# Nanobody variants against a PrcB C-terminal domain-containing protein

The target, a PrcB C-terminal domain-containing protein from Micromonospora: MPFRTLLHTTRYAGRRRPRPVGLFSVDSREEWAAEWDQPARRTEGEVRWGQELVLFVALGARPSSGFEVTIDQVDLCDMELRVHARESQPSGAVLDILTRPVHAVVIPHLRGVESITLIQRVVTSRD

The starting binder, a 125-residue nanobody: EVQLVESGGGLVQPGGSLRLSCAASGFTIGHHLMYWVRQAPGKGLEWVSEIESETGETKYPQSVRGRFTISRDNAKNTLYLQMNSLRPEDTAVYYCAKIPRVLVPPGGKAPFRVRGQGTLVTVSS

Backbone model:
């Protein structure tokens, strides 16, 4: 199904504690605003709340630059929403800094969904 | 903790009316898309109404349009379903629902609905 990127960052700048790991959904402007600090919170106007919802995947802490998470497929099959996320791991020189990769996407509101599944895989980028 | 408690079900004659209530706690219903679904005996879940958070726009499937009305009272944090001109095929357990803020670990699966225990509506002569 079609979706669009709302936020794609390696530095989680949200307010949730403990810091998020896994797949999350947000269906209201107020919850989005409560989740994120001001720079990311500005994206709240890019969502048609009530008609669309946000899905985001957070990897949690990673020890360096070069890590990234990408939602690359969202499927609805037999009332199950399947979210495919790819973790990219570095293969070369990195900065030794703590990162927290996140990808948030916007999908249409769904009425026939009973369950949601995160399918996550790891790839290594080679240059 | 998010909780939803449905009430107001019962036995009613065909052509009758019934008003269901859904008391919400742990969140503000006016900030979320809220909806009703029902499950008839031996069947899957069917959505029967929704109300949008910001616009208050309501939507219904053809099966209930003109007979059912969803509403909310934000001061009481309560969702309602007014059901008129009830038919035997409306017999079901009725649930109010919202999409949860789910946490799903890798390879994990979670319910995509937060709903209560439901309230039974029986439409019979």
């Amino acid at each position: 199904m079609p979706f669009r990127t709302l936020l794609h960052t390696t530095r989680y700048a949200g307010r949730r504690r403990p810091r998020p790991v896994g797949l999350f959904s947000v269906d209201s402007r107020e919850e989005w605003a409560a989740e994120w600090d001001q720079p990311a919170r500005r994206t709240e106007g890019e969502v048609r709340w009530g008609q669309e919802l946000v899905l985001f995947v957070a990897l949690g802490a990673r020890p360096s630059s070069g890590f990234e998470v990408t939602i690359d497929q969202v499927d609805l099959c037999d009332m199950e929403l399947r979210v495919h996320a790819r973790e990219s791991q570095p293969s070369g020189a990195v900065l030794d800094i703590l990162t927290r990769p996140v990808h948030a996407v916007v999908i249409p509101h769904l009425r026939g969904v009973e369950s949601i599944t995160l399918i996550q895989r790891v790839v290594t980028s080679r240059d | 903790e998010v909780q939803l408690v449905e009430s107001g079900g019962g036995l009613v004659q065909p052509g009758g009316s019934l008003r269901l209530s859904c008391a919400a706690s742990g969140f503000t219903i006016g900030h979320h898309l809220m909806y009703w679904v029902r499950q008839a005996p031996g069947k899957g879940l069917e959505w029967v109404s929704e109300i949008e958070s910001e616009t208050g726009e309501t939507k219904y499937p053809q099966s209930v349009r003109g007979r059912f009305t969803i509403s909310r009272d934000n001061a009481k944090n309560t969702l309602y379903l007014q059901m008129n001109s009830l038919r035997p095929e409306d017999t079901a357990v009725y649930y109010c629902a919202k999409i949860p803020r789910v946490l799903v670990p890798p390879g994990g699966k979670a319910p995509f609905r937060v709903r209560g225990q439901g309230t039974l509506v029986t439409v019979s002569s």

Every structure here was modeled, and every verdict on binding is a prediction from those models, with nothing measured. Residues are numbered sequentially along each chain, without an antibody numbering scheme.

## The site

The nanobody's long third binding loop, CDR3, lay along target strands around Leu23 to Ser25 and Ser115 to Leu118, making backbone hydrogen bonds and covering hydrophobic side chains. Charged residues bordered this patch: binder Glu50, Glu54 and Arg113 formed salt bridges with target Arg111, Arg29 and Glu114, respectively.

Each variant was made from, and compared with, the best design so far, called the working design.

## Val104 to Ile

Val104, in CDR3, shared a backbone hydrogen bond with target Leu23 and rested against Leu23 and Leu118. Changing it to Ile left predicted binding about the same.

Ile104 kept the bond and the packing with target Leu23, while touching Ile116 in place of Leu118. The two branched, hydrophobic side chains apparently did equivalent jobs. Valine stayed.

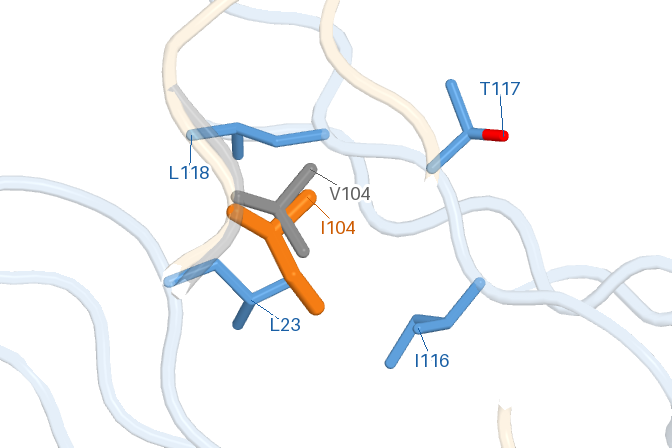
Val104 to Ile, with the old side chain in gray, the new one in orange, and target Leu23, Ile116, Thr117 and Leu118 in blue. In every panel, a dashed line is a polar contact in that particular model; a bond that most other predictions lack is treated as absent in the text.

## Gly107 to Leu and Gly108 to Lys

Both of these CDR3 glycines hydrogen-bonded to the backbone of target Leu118. With Leu at 107 and Lys at 108, the nanobody was predicted to bind far more weakly.

The variant could not be placed reliably on the target, so its contacts were unknown. Glycine allows tight turns and close backbone approaches that large side chains may have prevented, though either substitution could have been responsible. Neither was kept.

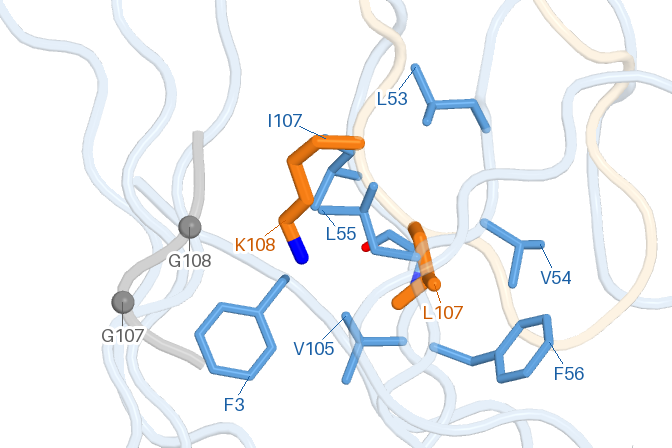
Gly107 to Leu and Gly108 to Lys, overlaid on the earlier design's pose, with target residues including Phe3, Leu55, Phe56 and Val106.

## Glu50 to Ala and Lys109 to Phe

Glu50, in CDR2, paired with target Arg111, while Lys109, in CDR3, lay against target Ser115. Substituting Ala and Phe, respectively, weakened predicted binding, and the working design was unchanged.

No trustworthy arrangement of the complex emerged. Losing the salt bridge was a plausible cause, since alanine has no charge to offer an arginine, but the bulky phenylalanine could also have mattered.

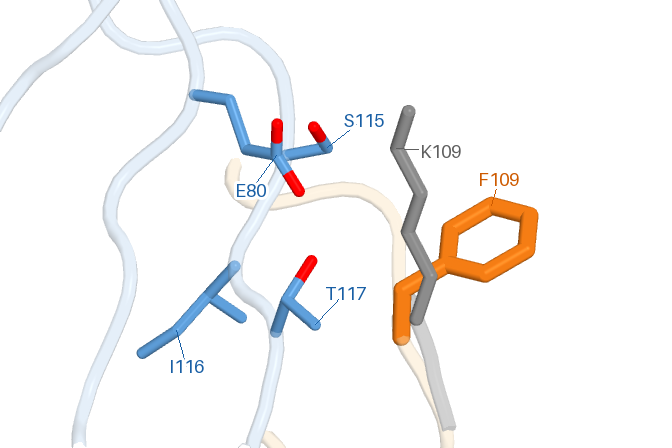
Lys109 to Phe, shown with target Glu80, Ser115, Ile116 and Thr117.

## Phe112 to His

The ring of CDR3's Phe112 sat among target Leu81, Val113, Ser115 and Ile116, and its backbone bonded to that of Glu114. The His variant was predicted to bind about as tightly and was not carried forward.

His112 lost target Leu81, held the other contacts and added a hydrogen bond to target Ser25. That bond, along with small shifts elsewhere, may have offset the reduced hydrophobic packing.

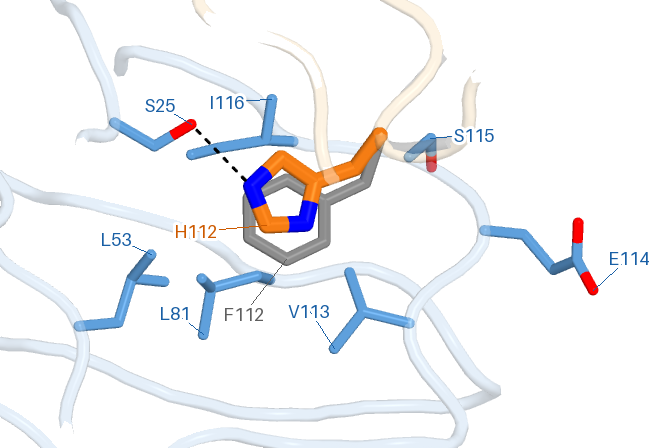
Phe112 to His, among target residues including Ser25, Leu81, Val113 and Ile116.

## Arg101 to Glu and Phe112 to Leu

Arg101, in CDR3, formed a salt bridge with target Glu35 but also sat near the positive Arg16. It became Glu, while Phe112, in the hydrophobic patch by target Leu81, became Leu. Predicted binding hardly moved, so both original residues stayed.

Glu101 paired with target Arg16 but came close to Glu31, trading one mix of attraction and repulsion for another. Leu112 retained the ring's contacts except target Leu81. The target's mixed charges seemed to accommodate either sign at binder position 101, although the two substitutions could have masked each other.

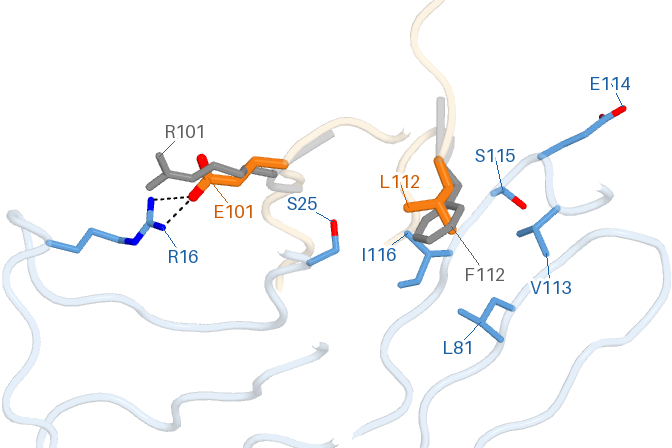
Arg101 to Glu and Phe112 to Leu, with target residues including Arg16, Leu81, Val113 and Ile116.

## His32 to Arg and Arg101 to Leu

His32, in CDR1, hydrogen-bonded to target Asp27 and touched Glu31. It was changed to Arg, and Arg101, the partner of target Glu35, to Leu. This variant was predicted to bind more weakly and was set aside.

Its position on the target was too uncertain to read contacts from. Arginine might seem suited to acidic neighbors, but it may have been too long for the histidine's place, and leucine could not form a salt bridge. The two effects could not be separated.

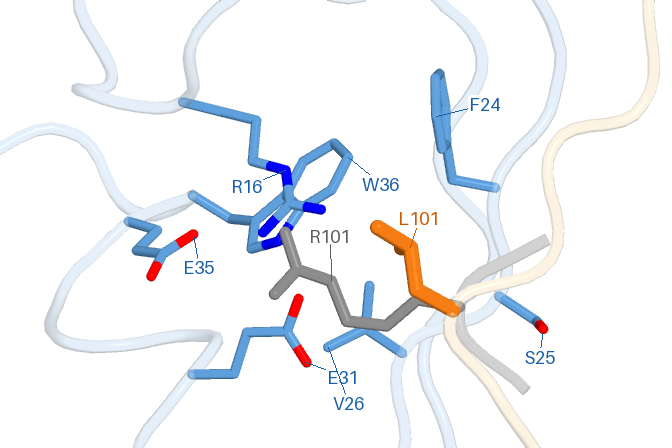
Arg101 to Leu, with target residues including Arg16, Glu31, Glu35 and Trp36.

## Val102 to Ala and Leu103 to His

In CDR3, Val102 touched target Ile116 and Leu103 leaned on target Phe24. With Ala and His in their places, the nanobody was predicted to bind far more tightly, and this variant became the working design.

The backbone of Ala102 now hydrogen-bonded with target Ser25. His103 stayed against target Phe24 and bonded to the backbone of Val21. Farther along, binder Pro106 moved from target Leu118 and Gln120 to Val21 and Gly22. A smaller residue at 102 may have let the loop settle closer to the target strand, but neither substitution was made alone.

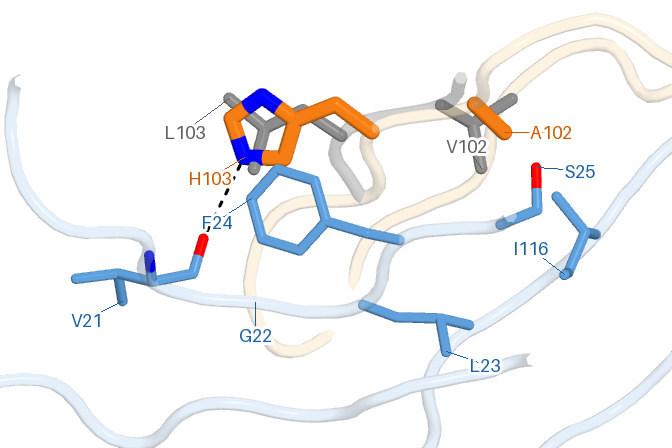
Val102 to Ala and Leu103 to His, beside target Val21 through Ser25 and Ile116.

## Ser53 to Pro

Ser53, in CDR2, only grazed target Trp49 and Gly50. Proline here tightened predicted binding and joined the working design.

Pro53 nestled against both residues. Its compact, nonpolar ring probably fitted this surface better and may have steadied the loop. Nearby, binder His31 and His32 gained hydrogen bonds to target Ser28 and Glu31, respectively, although some packing was lost elsewhere and binder Glu54 approached the like-charged target Glu30.

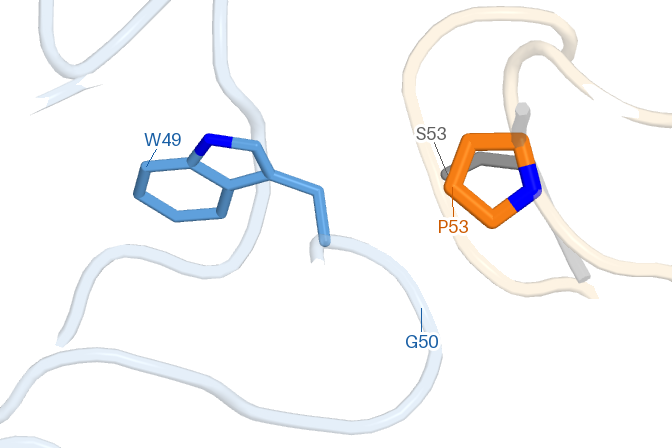
Ser53 to Pro, next to target Trp49 and Gly50.

## Pro100 to Ala

Pro100, in CDR3, reached target Ser25 through a backbone hydrogen bond. The Ala variant was predicted to bind more tightly and took over as the working design.

Ala100 made the same bond, so its own contacts did not explain the gain. Elsewhere, binder Ile99 met target Asp27, and binder Phe112 shifted from target Ser25 to Leu53 and Leu81. Removing proline's backbone constraint perhaps let the rest of the loop seat better.

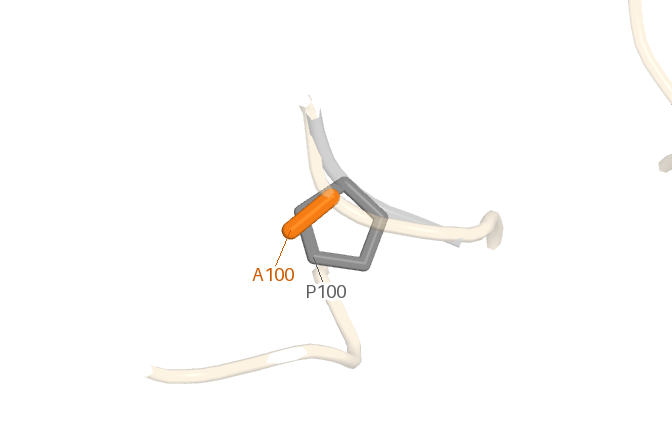
Pro100 to Ala, with no target residue near enough to be drawn.

## Pro53 to Met

Pro53 was resting against target Trp49 and Gly50 when it was exchanged for Met. Predicted binding fell sharply, and proline was retained.

Met53 found no stable contact with the target, and binder His32 lost its packing against target Asp27 and Ser28 and its hydrogen bond to Glu31. The long, flexible side chain apparently failed to fit and disturbed neighboring CDR1. Across Ser, Pro and Met, shape seemed to matter more than hydrophobicity alone.

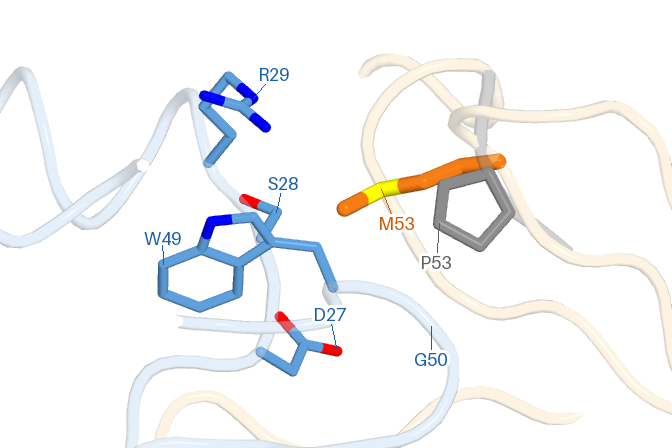
Pro53 to Met, with target Asp27, Ser28, Arg29, Trp49 and Gly50.

## His103 to Phe

His103 lay on target Phe24 and hydrogen-bonded to the backbone of Val21. Swapping it for Phe made little difference to predicted binding, and histidine remained.

Phe103 preserved the packing but could not make the hydrogen bond. That bond therefore looked dispensable, at least when a more hydrophobic ring covered target Phe24.

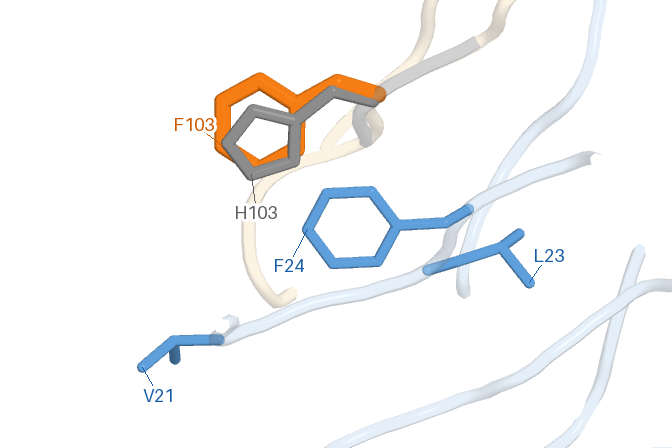
His103 to Phe, beside target Val21, Leu23 and Phe24.

## Arg101 to Leu and Gly108 to Ser

In the working design, Arg101 now paired with target Glu31, and Gly108 still bonded to the backbone of target Leu118. The variant with Leu and Ser at these positions was predicted to bind more weakly and was dropped.

Leu101 touched target Glu31 without a salt bridge, while Ser108 kept the backbone bond. Binder Ile99 and Phe112 lost touch with target Asp27 and Leu81, respectively. Both variants containing Leu101 had lost ground, suggesting that this charged neighborhood favored a charged side chain, but each carried a second substitution that could have been the cause.

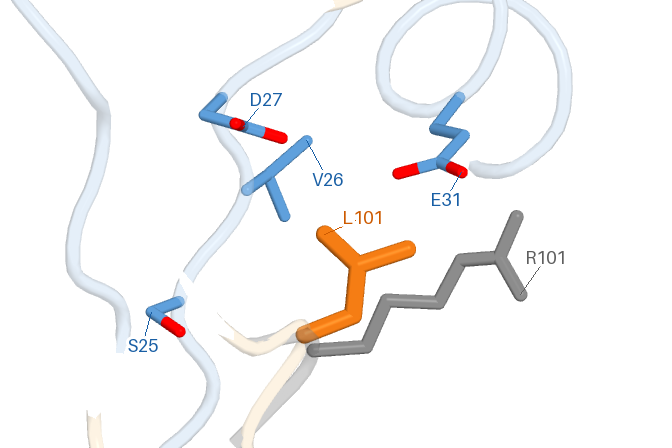
Arg101 to Leu, with target Ser25, Val26, Asp27 and Glu31.

## Tyr35 to Arg

Tyr35, in CDR1, made only glancing contact with target His109 and Arg111. With Arg there, predicted binding was essentially level, so tyrosine stayed.

Arg35 hydrogen-bonded to target His109 and the backbone of Leu110, but it also pressed a positive charge against target Arg111. Binder Arg113 meanwhile lost its bond to that residue's backbone. The gains and costs probably canceled.

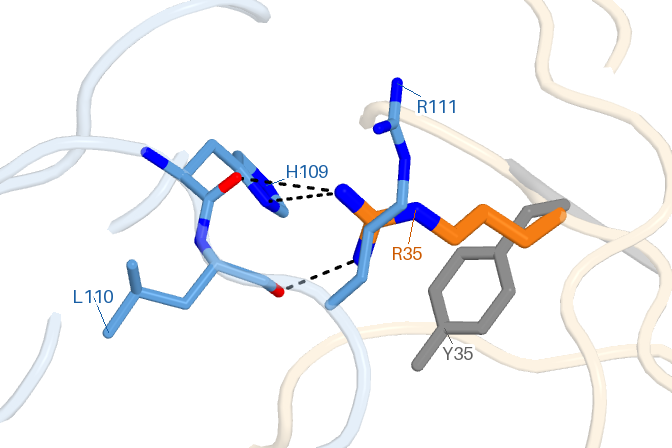
Tyr35 to Arg, near target His109, Leu110 and Arg111.

## Lys109 to Ile and Phe112 to Val

Lys109 touched target Ser115, and Phe112 sat among target Leu53, Leu81, Val113, Ser115 and Ile116. Replacing them with Ile and Val gave weaker predicted binding, and neither was adopted.

Ile109 still touched target Ser115. Val112 held the backbone bond to target Glu114 and the nearby packing, but no longer reached Leu53 or Leu81. Valine may have been too short, given that His and Leu had been tolerated earlier. Those residues had also lost target Leu81, however, and a cost from Ile109 could not be excluded.

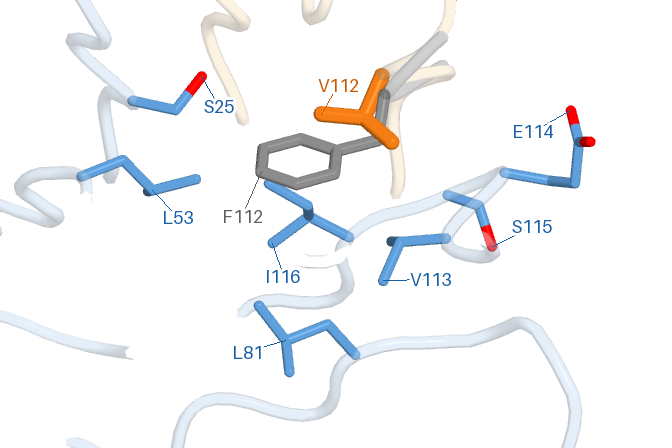
Phe112 to Val, among target residues including Leu53, Leu81, Val113 and Ile116.

## Lys109 to Ser

Lys109, lying against target Ser115, was next changed on its own to Ser. The variant was predicted to bind about as well as the working design, which kept its lysine.

Ser109 instead touched and hydrogen-bonded to target Thr117. Neither lysine's charge nor its length appeared necessary when a small polar residue could find another partner.

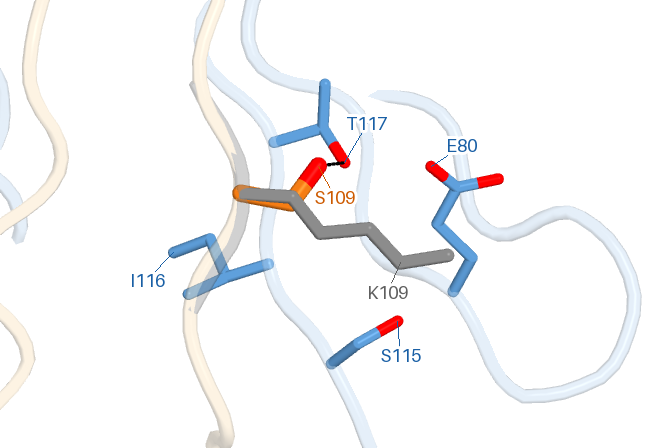
Lys109 to Ser, with target Glu80, Ser115, Ile116 and Thr117.

## The final design

The best design combined Ser53 to Pro, Pro100 to Ala, Val102 to Ala and Leu103 to His. It was predicted to bind far more tightly than the starting nanobody, and its interface was modeled with confidence.

Its sequence: EVQLVESGGGLVQPGGSLRLSCAASGFTIGHHLMYWVRQAPGKGLEWVSEIEPETGETKYPQSVRGRFTISRDNAKNTLYLQMNSLRPEDTAVYYCAKIARAHVPPGGKAPFRVRGQGTLVTVSS

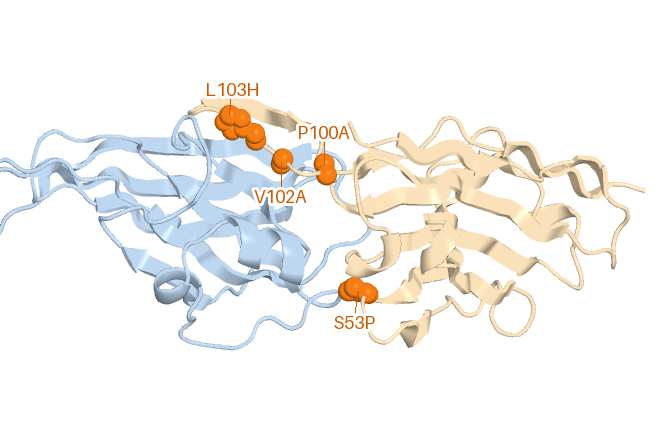
The whole final complex, with the target in pale blue, the binder in pale orange and the side chains that differ from the start as orange spheres.

## What this target wants from a binder

The predictions favored a CDR3 whose backbone could lie against the target. Binder positions 100, 102 and 104 bonded to target Ser25 and Leu23, while 107, 108, 110 and 112 bonded to target Leu118, Ile116 and Glu114. Alanine was preferred over proline at 100, and Ala102 with His103 over the starting pair. Outside CDR3, a compact proline at 53 best suited target Trp49 and Gly50.

Among the binder's packing side chains, either His or Phe served at 103, and either Val or Ile at 104. Position 112 accepted the fairly large Phe, His or Leu, and 109 the polar Lys or Ser. Variants with a charge at 101 fared better than those with leucine.

The clearest things to avoid were methionine at 53 and bulky replacements for the glycine pair at 107 and 108. More tentatively, because the evidence came from paired substitutions, the predictions favored keeping binder His32, Glu50 and Gly108, and avoiding valine at 112 and large hydrophobic residues at 109.